Interviewer: The target is F0F1 ATP synthase subunit epsilon from Bdellovibrionales: MQLSLISPDKLVFNNKAVSSIAVVSTEGCLQVLKGHAPLLTTLGKGALKFYDINKKAFSSYFVEGGYLEVSPQGNVLILAETLKD

The starting nanobody, numbered sequentially along its chain: QVQLVESGGGLVQAGGSLRLSCAVSGRTSSILPLGWFRQAPGKEREFVAGIINIVGSTYVADSAKGRFTISRDNAKNSVYLQMDSLKPEDTALYYCAAATNDEGVTLRDASNYAYWGQGTQVTVSS

Folding the sequences together gives this model.
């Protein structure tokens, strides 16, 4: 599964290989795994956590606002309005 | 691998408008972040505006916010800088630039850009 993370002034990464994504949506906590159905949702305040397959480690960011999209191909795009590591 | 050609510069009176164009060629031009920078004589290169091409999001420096707009035309592989309400302090050589890669790119950071055009001169007279 691939994740792209973008803020207003920064391309943090594009198509990073990840095995899990946890984030806070405006409707509650959300976890995205391989095979997740297509989705478009808005982001609230909270941690974005994901497992980086190549680094074999979790990474974490703080996100406030924006949206998350899961494509039909299973790729995940996060456009964060505010992003802190 | 990526080539950038700026055009549209010239002499304009204060309060006037210009539209700069950046023609982009190369295999990865549609996915790399692009930026406009400027450099006045005796000054350091300064960020003006940038675009994250893969999603089309844009960011404009505070000195140009409300006056300059960056946009793209993917069919023509071109990026534009619309400059309105020009001031004499906008006089500079304007460069289009493309990022080194698609990870860890902060649009305002010139060191994140590997490909640069030759620049187009903008002169704003009072």
């Amino acid at each position: 599964m691939q994740l792209s993370l973008i803020s207003p002034d920064k391309l943090v990464f594009n198509n990073k290989a990840v095995s899990s994504i946890a984030v806070v949506s405006t409707e509650g906590c959300l976890q995205v795994l391989k095979g997740h159905a297509p989705l478009l949702t808005t982001l609230g305040k909270g941690a974005l956590k994901f497992y980086d397959i190549n680094k074999k480690a979790f990474s974490s960011y703080f996100v406030e606002g924006g949206y998350l999209e899961v494509s039909p191909q299973g790729n995940v795009l996060i456009l964060a309005e505010t992003l802190k590591d | 691998q990526v080539q950038l050609v700026e055009s549209g510069g010239g002499l304009v009176q204060a309060g006037g408008s210009l539209r700069l164009s950046c023609a982009v060629s190369g295999r990865t031009s549609s996915i790399l972040p692009l930026g406009w920078f400027r450099q006045a004589p005796g000054k350091e290169r300064e960020f003006v505006a940038g675009i994250i091409n893969i999603v089309g999001s844009t960011y404009v420096a505070d000195s140009a916010k409300g006056r300059f707009t960056i946009s793209r035309d993917n069919a023509k592989n071109s990026v534009y800088l619309q400059m309105d309400s020009l001031k004499p302090e906008d006089t500079a050589l304007y460069y289009c630039a493309a990022a080194t890669n698609d990870e860890g790119v902060t649009l305002r950071d010139a060191s994140n850009y590997a490909y640069w055009g030759q620049g187009t001169q903008v002169t704003v007279s009072s």

Designer: Every structure and outcome here is a computer prediction, with no lab measurement behind it.

Interviewer: In the first trial, is Y59R/E103D bad news for binding?

Designer: Yes, predicted binding suffers, so the starting design remains the current lead. Y59, in the binder's CDR2, rests against the target's loop residues P8 and D9, while arginine keeps only D9. In CDR3, D103 preserves E103's contact with target F13 and its salt bridge to K16. Losing P8 or shortening the acid could matter, but the mutations come together.

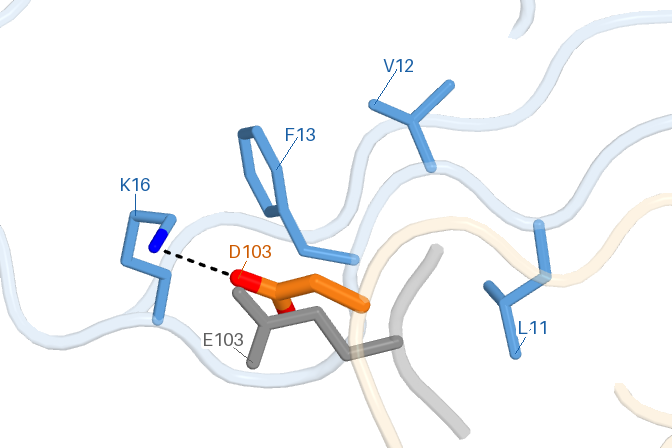
E103D near target F13 and K16, with the old side chain gray, the new one orange and target residues blue. Each close-up shows one of several predicted models, with close polar atoms joined by dashes; the text goes by what most predictions agree on, which may be fewer bonds.

Interviewer: Does the D102I/T106D variant bind more tightly than the current lead?

Designer: No, predicted binding is far weaker. In CDR3, D102 lies against target N14 and hydrogen-bonds to it backbone to backbone, while T106 grazes target D9 and K10. The variant has no reliable placement on the target, and either mutation could be responsible.

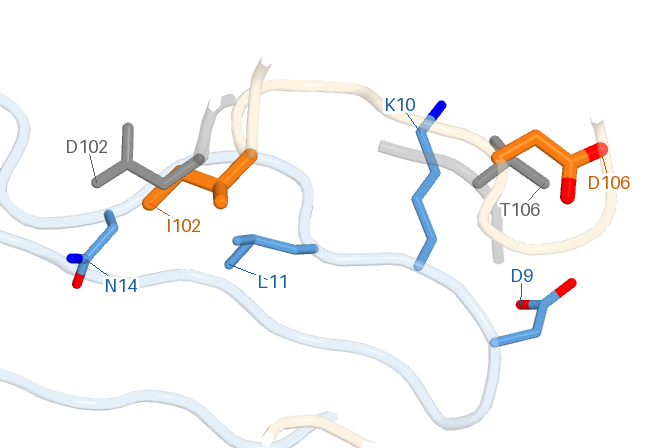
D102I/T106D laid onto the earlier design's pose, near target D9, K10 and N14.

Interviewer: Would Y59T/T106I hurt the binder's grip?

Designer: Yes, it is expected to weaken it greatly, leaving the binding position uncertain. Threonine may be too short to replace the tyrosine ring against target P8 and D9, and isoleucine puts a greasy group near charged D9 and K10. I can't separate those effects.

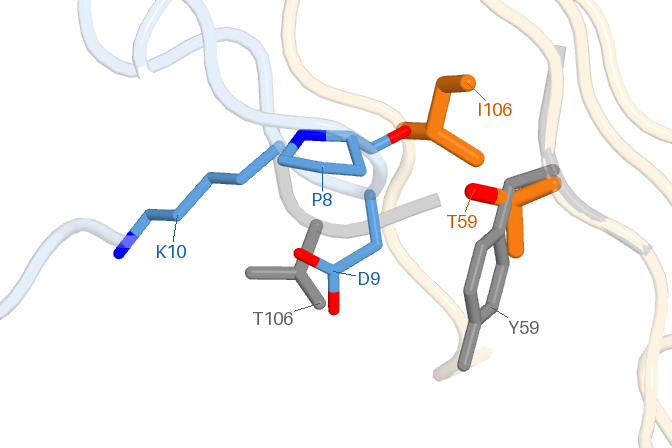
Y59T/T106I laid onto the earlier design's pose, near target P8, D9 and K10.

Interviewer: What happens to affinity when T58V is introduced?

Designer: Predicted affinity holds about steady, and the mutation isn't kept. Threonine and valine have similar shapes, and both only brush target P8 from CDR2, so the hydroxyl seems to contribute little.

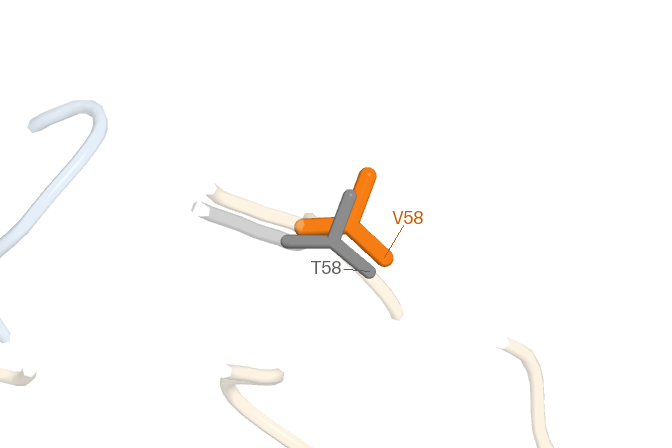
T58V, with no target residue close enough to be drawn.

Interviewer: What happens to binding in the P33V/D102L variant?

Designer: It is predicted to go down sharply, with no dependable pose. Originally P33, in CDR1, touches target L11, and D102 meets target N14. Both hydrophobic replacements of D102 so far accompany large losses, which suggests a preference for polarity, though neither comes alone.

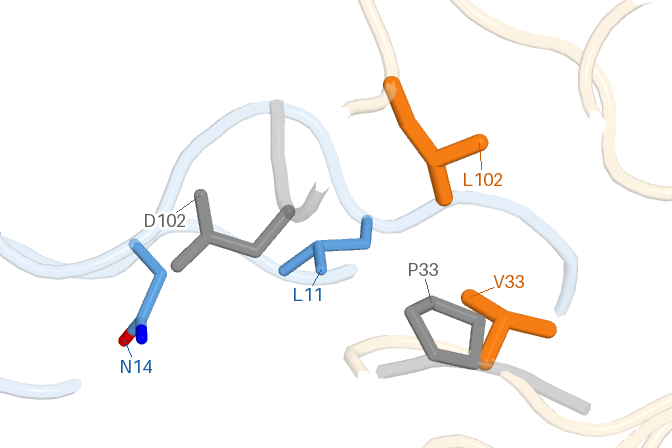
P33V/D102L laid onto the earlier design's pose, near target L11 and N14.

Interviewer: Should I expect I52A to boost binding?

Designer: No, expect a steep decline. From CDR2, I52 nestles against target I6, K10 and L11. Alanine removes most of that hydrophobic bulk, probably leaving a gap, and the complex is no longer convincingly modelled.

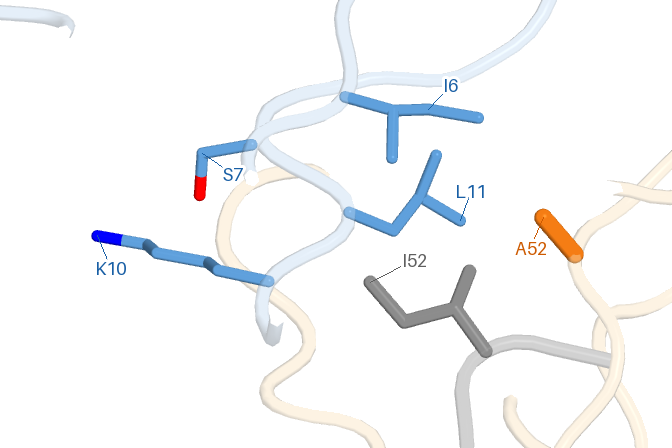
I52A beside target I6, K10 and L11.

Interviewer: Is Y59Q bad news for binding?

Designer: Yes, predicted binding suffers badly, and the binder's placement becomes unclear. Tyrosine offers a broad face to target P8 and D9, and aromatic rings sit well against proline. Neutral, flexible glutamine apparently offers nothing to compensate.

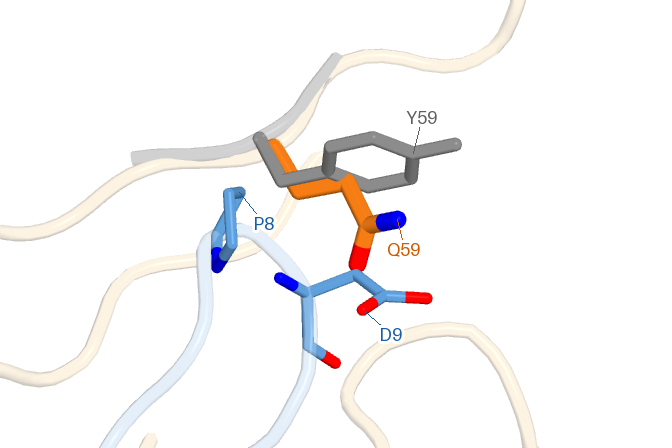
Y59Q laid onto the earlier design's pose, near target P8 and D9.

Interviewer: Does the L107I variant bind more tightly than the current lead?

Designer: No, it is predicted to bind far more weakly, without a trustworthy pose. L107, in CDR3, leans on target D9 and shares a backbone hydrogen bond with it. Isoleucine is just as hydrophobic but branches nearer the backbone, so leucine's particular shape probably matters.

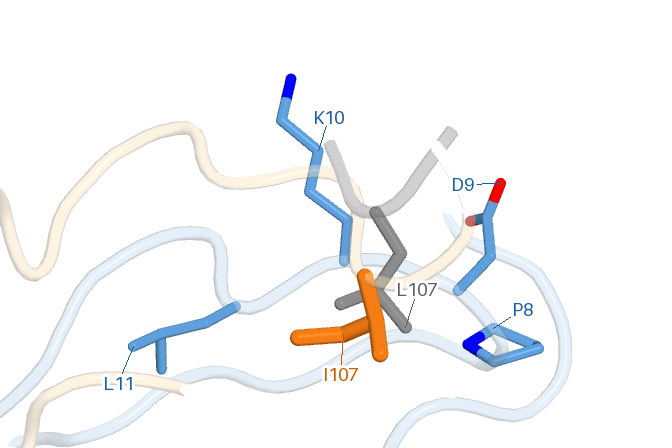
L107I beside target P8, D9, K10 and L11.

Interviewer: Would T106N hurt the binder's grip?

Designer: No, modelled binding holds about steady. Threonine skims target D9 and K10, while asparagine settles more fully against K10. This edge position seems to tolerate another neutral polar residue, but the starting design is still the current lead.

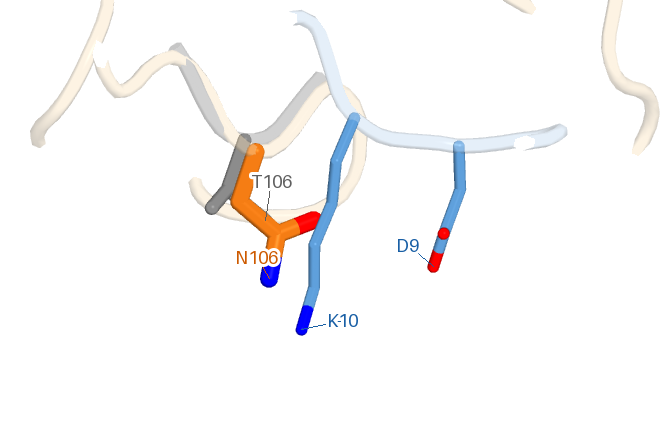
T106N beside target D9 and K10.

Interviewer: What happens to affinity when P33V/N112D is introduced?

Designer: Predicted affinity rises, and this becomes the current lead. V33 touches target L11 as proline did, and position 112 in CDR3 has no stable target contact either way. Their surroundings shift: binder L32 gains target L11 and binder L107 gains K10, while I52 lets go of both. That rearrangement may help, but neither mutation can claim the credit alone. Valine's acceptance here does cast more suspicion on D102L in the earlier pair.

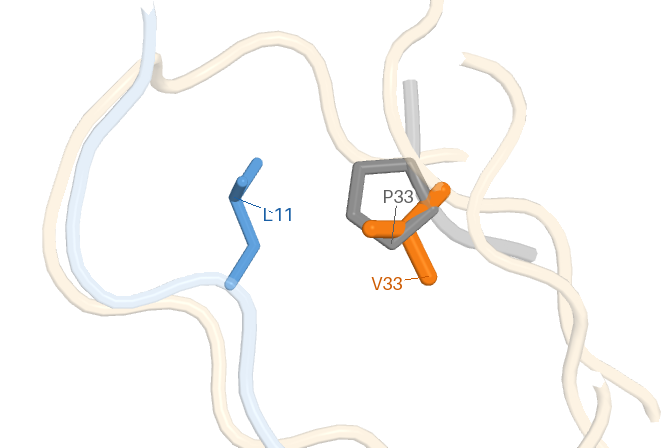
P33V beside target L11.

Interviewer: What happens to binding with Y59R alone on this lead?

Designer: It is predicted to stay about the same, so tyrosine remains. Here Y59 touches only target D9, and arginine replaces that contact with a salt bridge, plausibly an even trade that neutral glutamine cannot offer. This hints that E103D contributed to the first trial's loss, although the background differs.

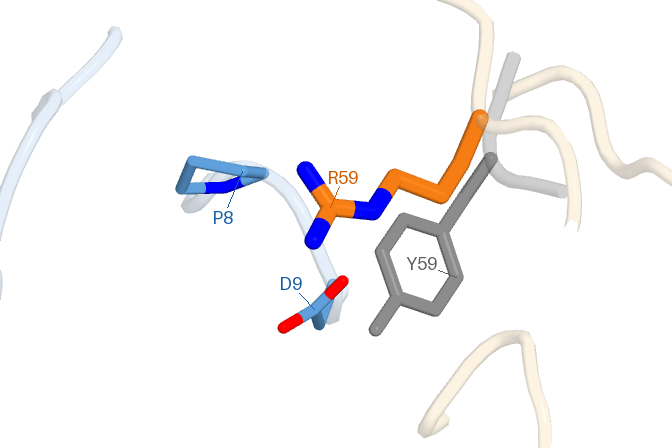
Y59R beside target P8 and D9.

Interviewer: Should I expect L32N to boost binding?

Designer: Yes, a boost is predicted, and L32N joins P33V/N112D in the current lead. Leucine in CDR1 lies against target L11 and N14. Asparagine keeps the L11 contact and hydrogen-bonds to N14, so its amide probably suits that polar neighbor better than a hydrocarbon does.

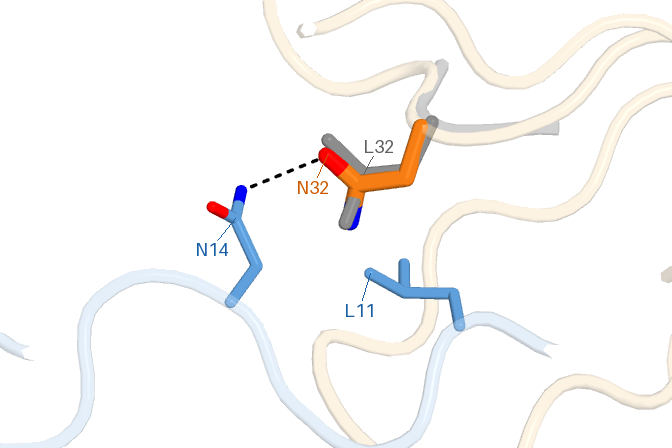
L32N beside target L11 and N14.

Interviewer: Is I52P bad news for binding?

Designer: Yes, computed binding falls a long way. Proline still touches target I6, as isoleucine does in the current lead, so the contacts don't explain the loss. Its ring may distort CDR2 or fill the space poorly.

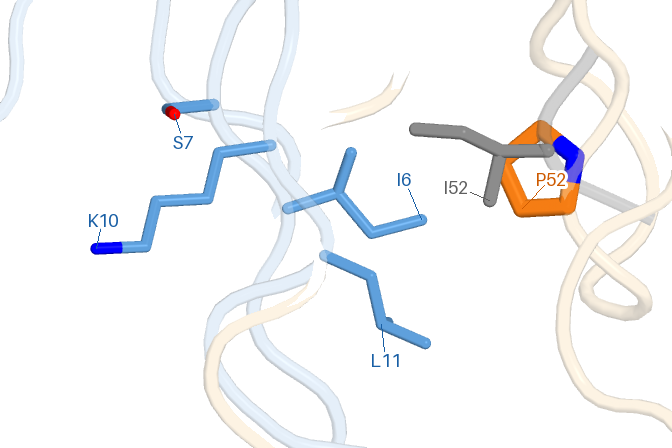
I52P beside target I6, K10 and L11.

Interviewer: Does the I52G variant bind more tightly than the current lead?

Designer: No, predicted binding is much weaker, and no credible pose emerges. Glycine removes the side chain that meets target I6 and makes the backbone more flexible. Like alanine, it suggests this position needs hydrophobic bulk.

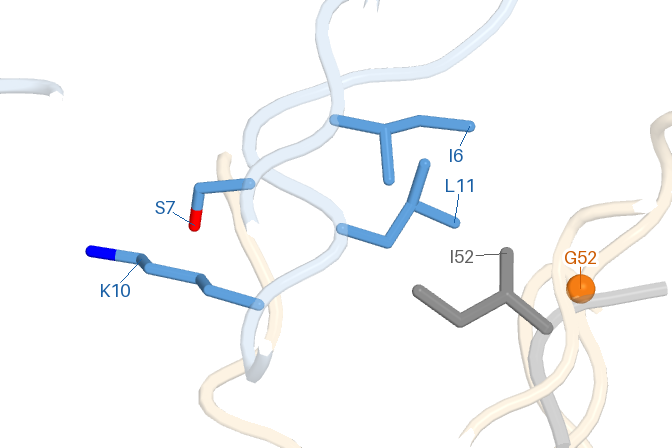
I52G beside target I6, K10 and L11.

Interviewer: Would L107D hurt the binder's grip?

Designer: Yes, it is expected to weaken it severely, leaving the pose unresolved. L107 now lies against both target D9 and K10 and retains its backbone bond to D9. Aspartate gives up leucine's shape and brings a negative charge near D9, which may outweigh any attraction to K10.

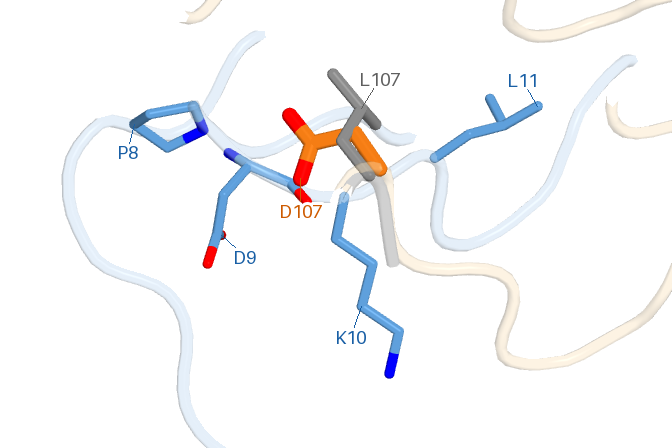
L107D laid onto the earlier design's pose, near target D9 and K10.

Interviewer: What happens to affinity when I52R is introduced?

Designer: Predicted affinity falls steeply, and the binder can't be placed reliably. Arginine puts a long, charged side chain where isoleucine meets hydrophobic target I6, with positive K10 nearby. Bulk alone seems insufficient, since shape and nonpolar character probably count too.

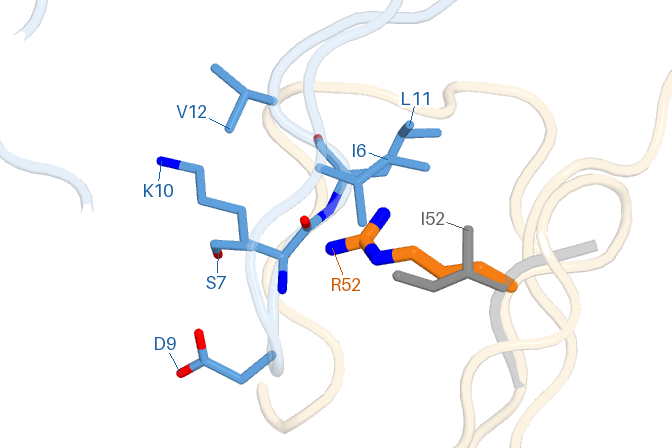
I52R laid onto the earlier design's pose, near target I6, K10 and L11.

Interviewer: What happens to binding in the E103K variant?

Designer: It is predicted to drop sharply. Lysine keeps glutamate's contact with target F13 but loses the salt bridge to target K16, and binder N32's hydrogen bond to target N14 disappears too. Putting a positive charge near K16 likely unsettles this part of the interface.

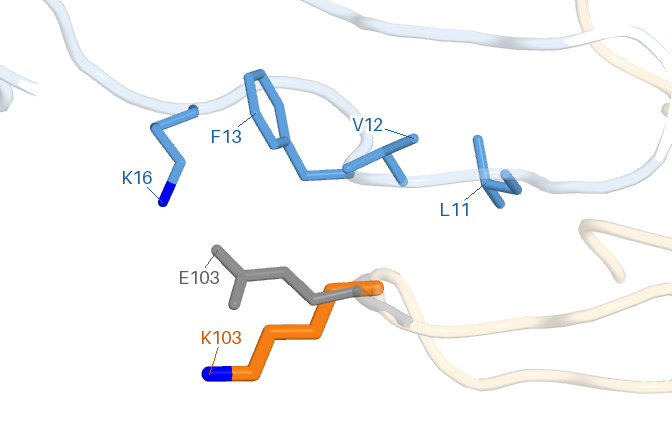
E103K beside target F13 and K16.

Interviewer: Should I expect V55A to boost binding?

Designer: Yes, a gain is predicted, and V55A enters the current lead. From CDR2, valine presses against target I6, L77 and L79, whereas alanine only grazes I6, Y67 and L77. Binder I54 also loses target I6, but binder Y59 regains P8 and binder V105 now rests against L11. Less bulk may let the binder settle better elsewhere, even at the cost of hydrophobic contact.

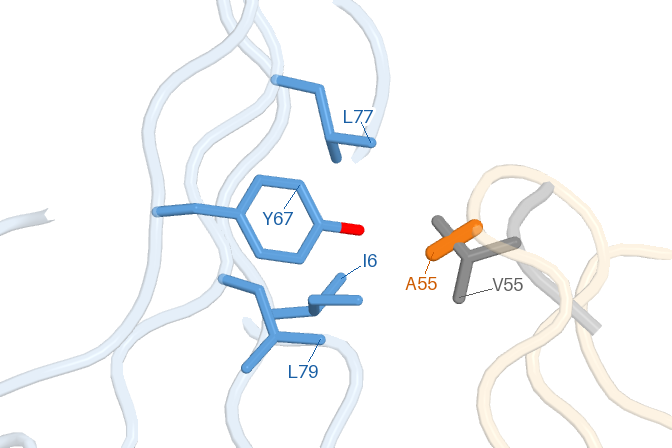
V55A beside target I6, Y67, L77 and L79.

Interviewer: Which design comes out best overall?

Designer: The one carrying L32N/P33V/V55A/N112D, which is predicted to bind far better than the start and has a confidently modelled interface.

Its sequence is: QVQLVESGGGLVQAGGSLRLSCAVSGRTSSINVLGWFRQAPGKEREFVAGIINIAGSTYVADSAKGRFTISRDNAKNSVYLQMDSLKPEDTALYYCAAATNDEGVTLRDASDYAYWGQGTQVTVSS

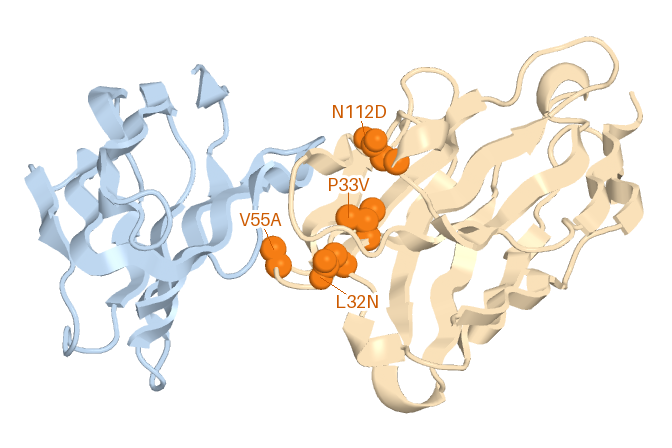
The whole final complex, with the target pale blue, the binder pale orange and side chains that differ from the start as orange spheres.

Interviewer: So what does this target want from a binder?

Designer: The predictions favor a CDR3 that pairs its backbone with the target's: binder D102 with N14, G104 with L11 and V12, V105 with L11, and L107 with D9. They favor leucine at 107, against target D9 and K10, and glutamate at 103, against F13, though its salt bridge to K16 isn't evident in the final model. Aspartate at 102 is the safer choice, on evidence from paired mutations only.

Around that loop, they favor isoleucine at binder position 52 against target I6, and a small side chain at 55. At 59, tyrosine suits target P8 and D9, and arginine is a comparable option when it can bridge to D9. In CDR1, asparagine at 32 reaches target N14 and joins V33 against L11, with V33 supported only in combination with D112. Binder positions 58 and 106 tolerate the mild swaps to valine and asparagine, respectively.

The predictions argue against shrinking, charging or putting proline at 52, isoleucine or aspartate at 107, glutamine at 59, and a positive charge at 103.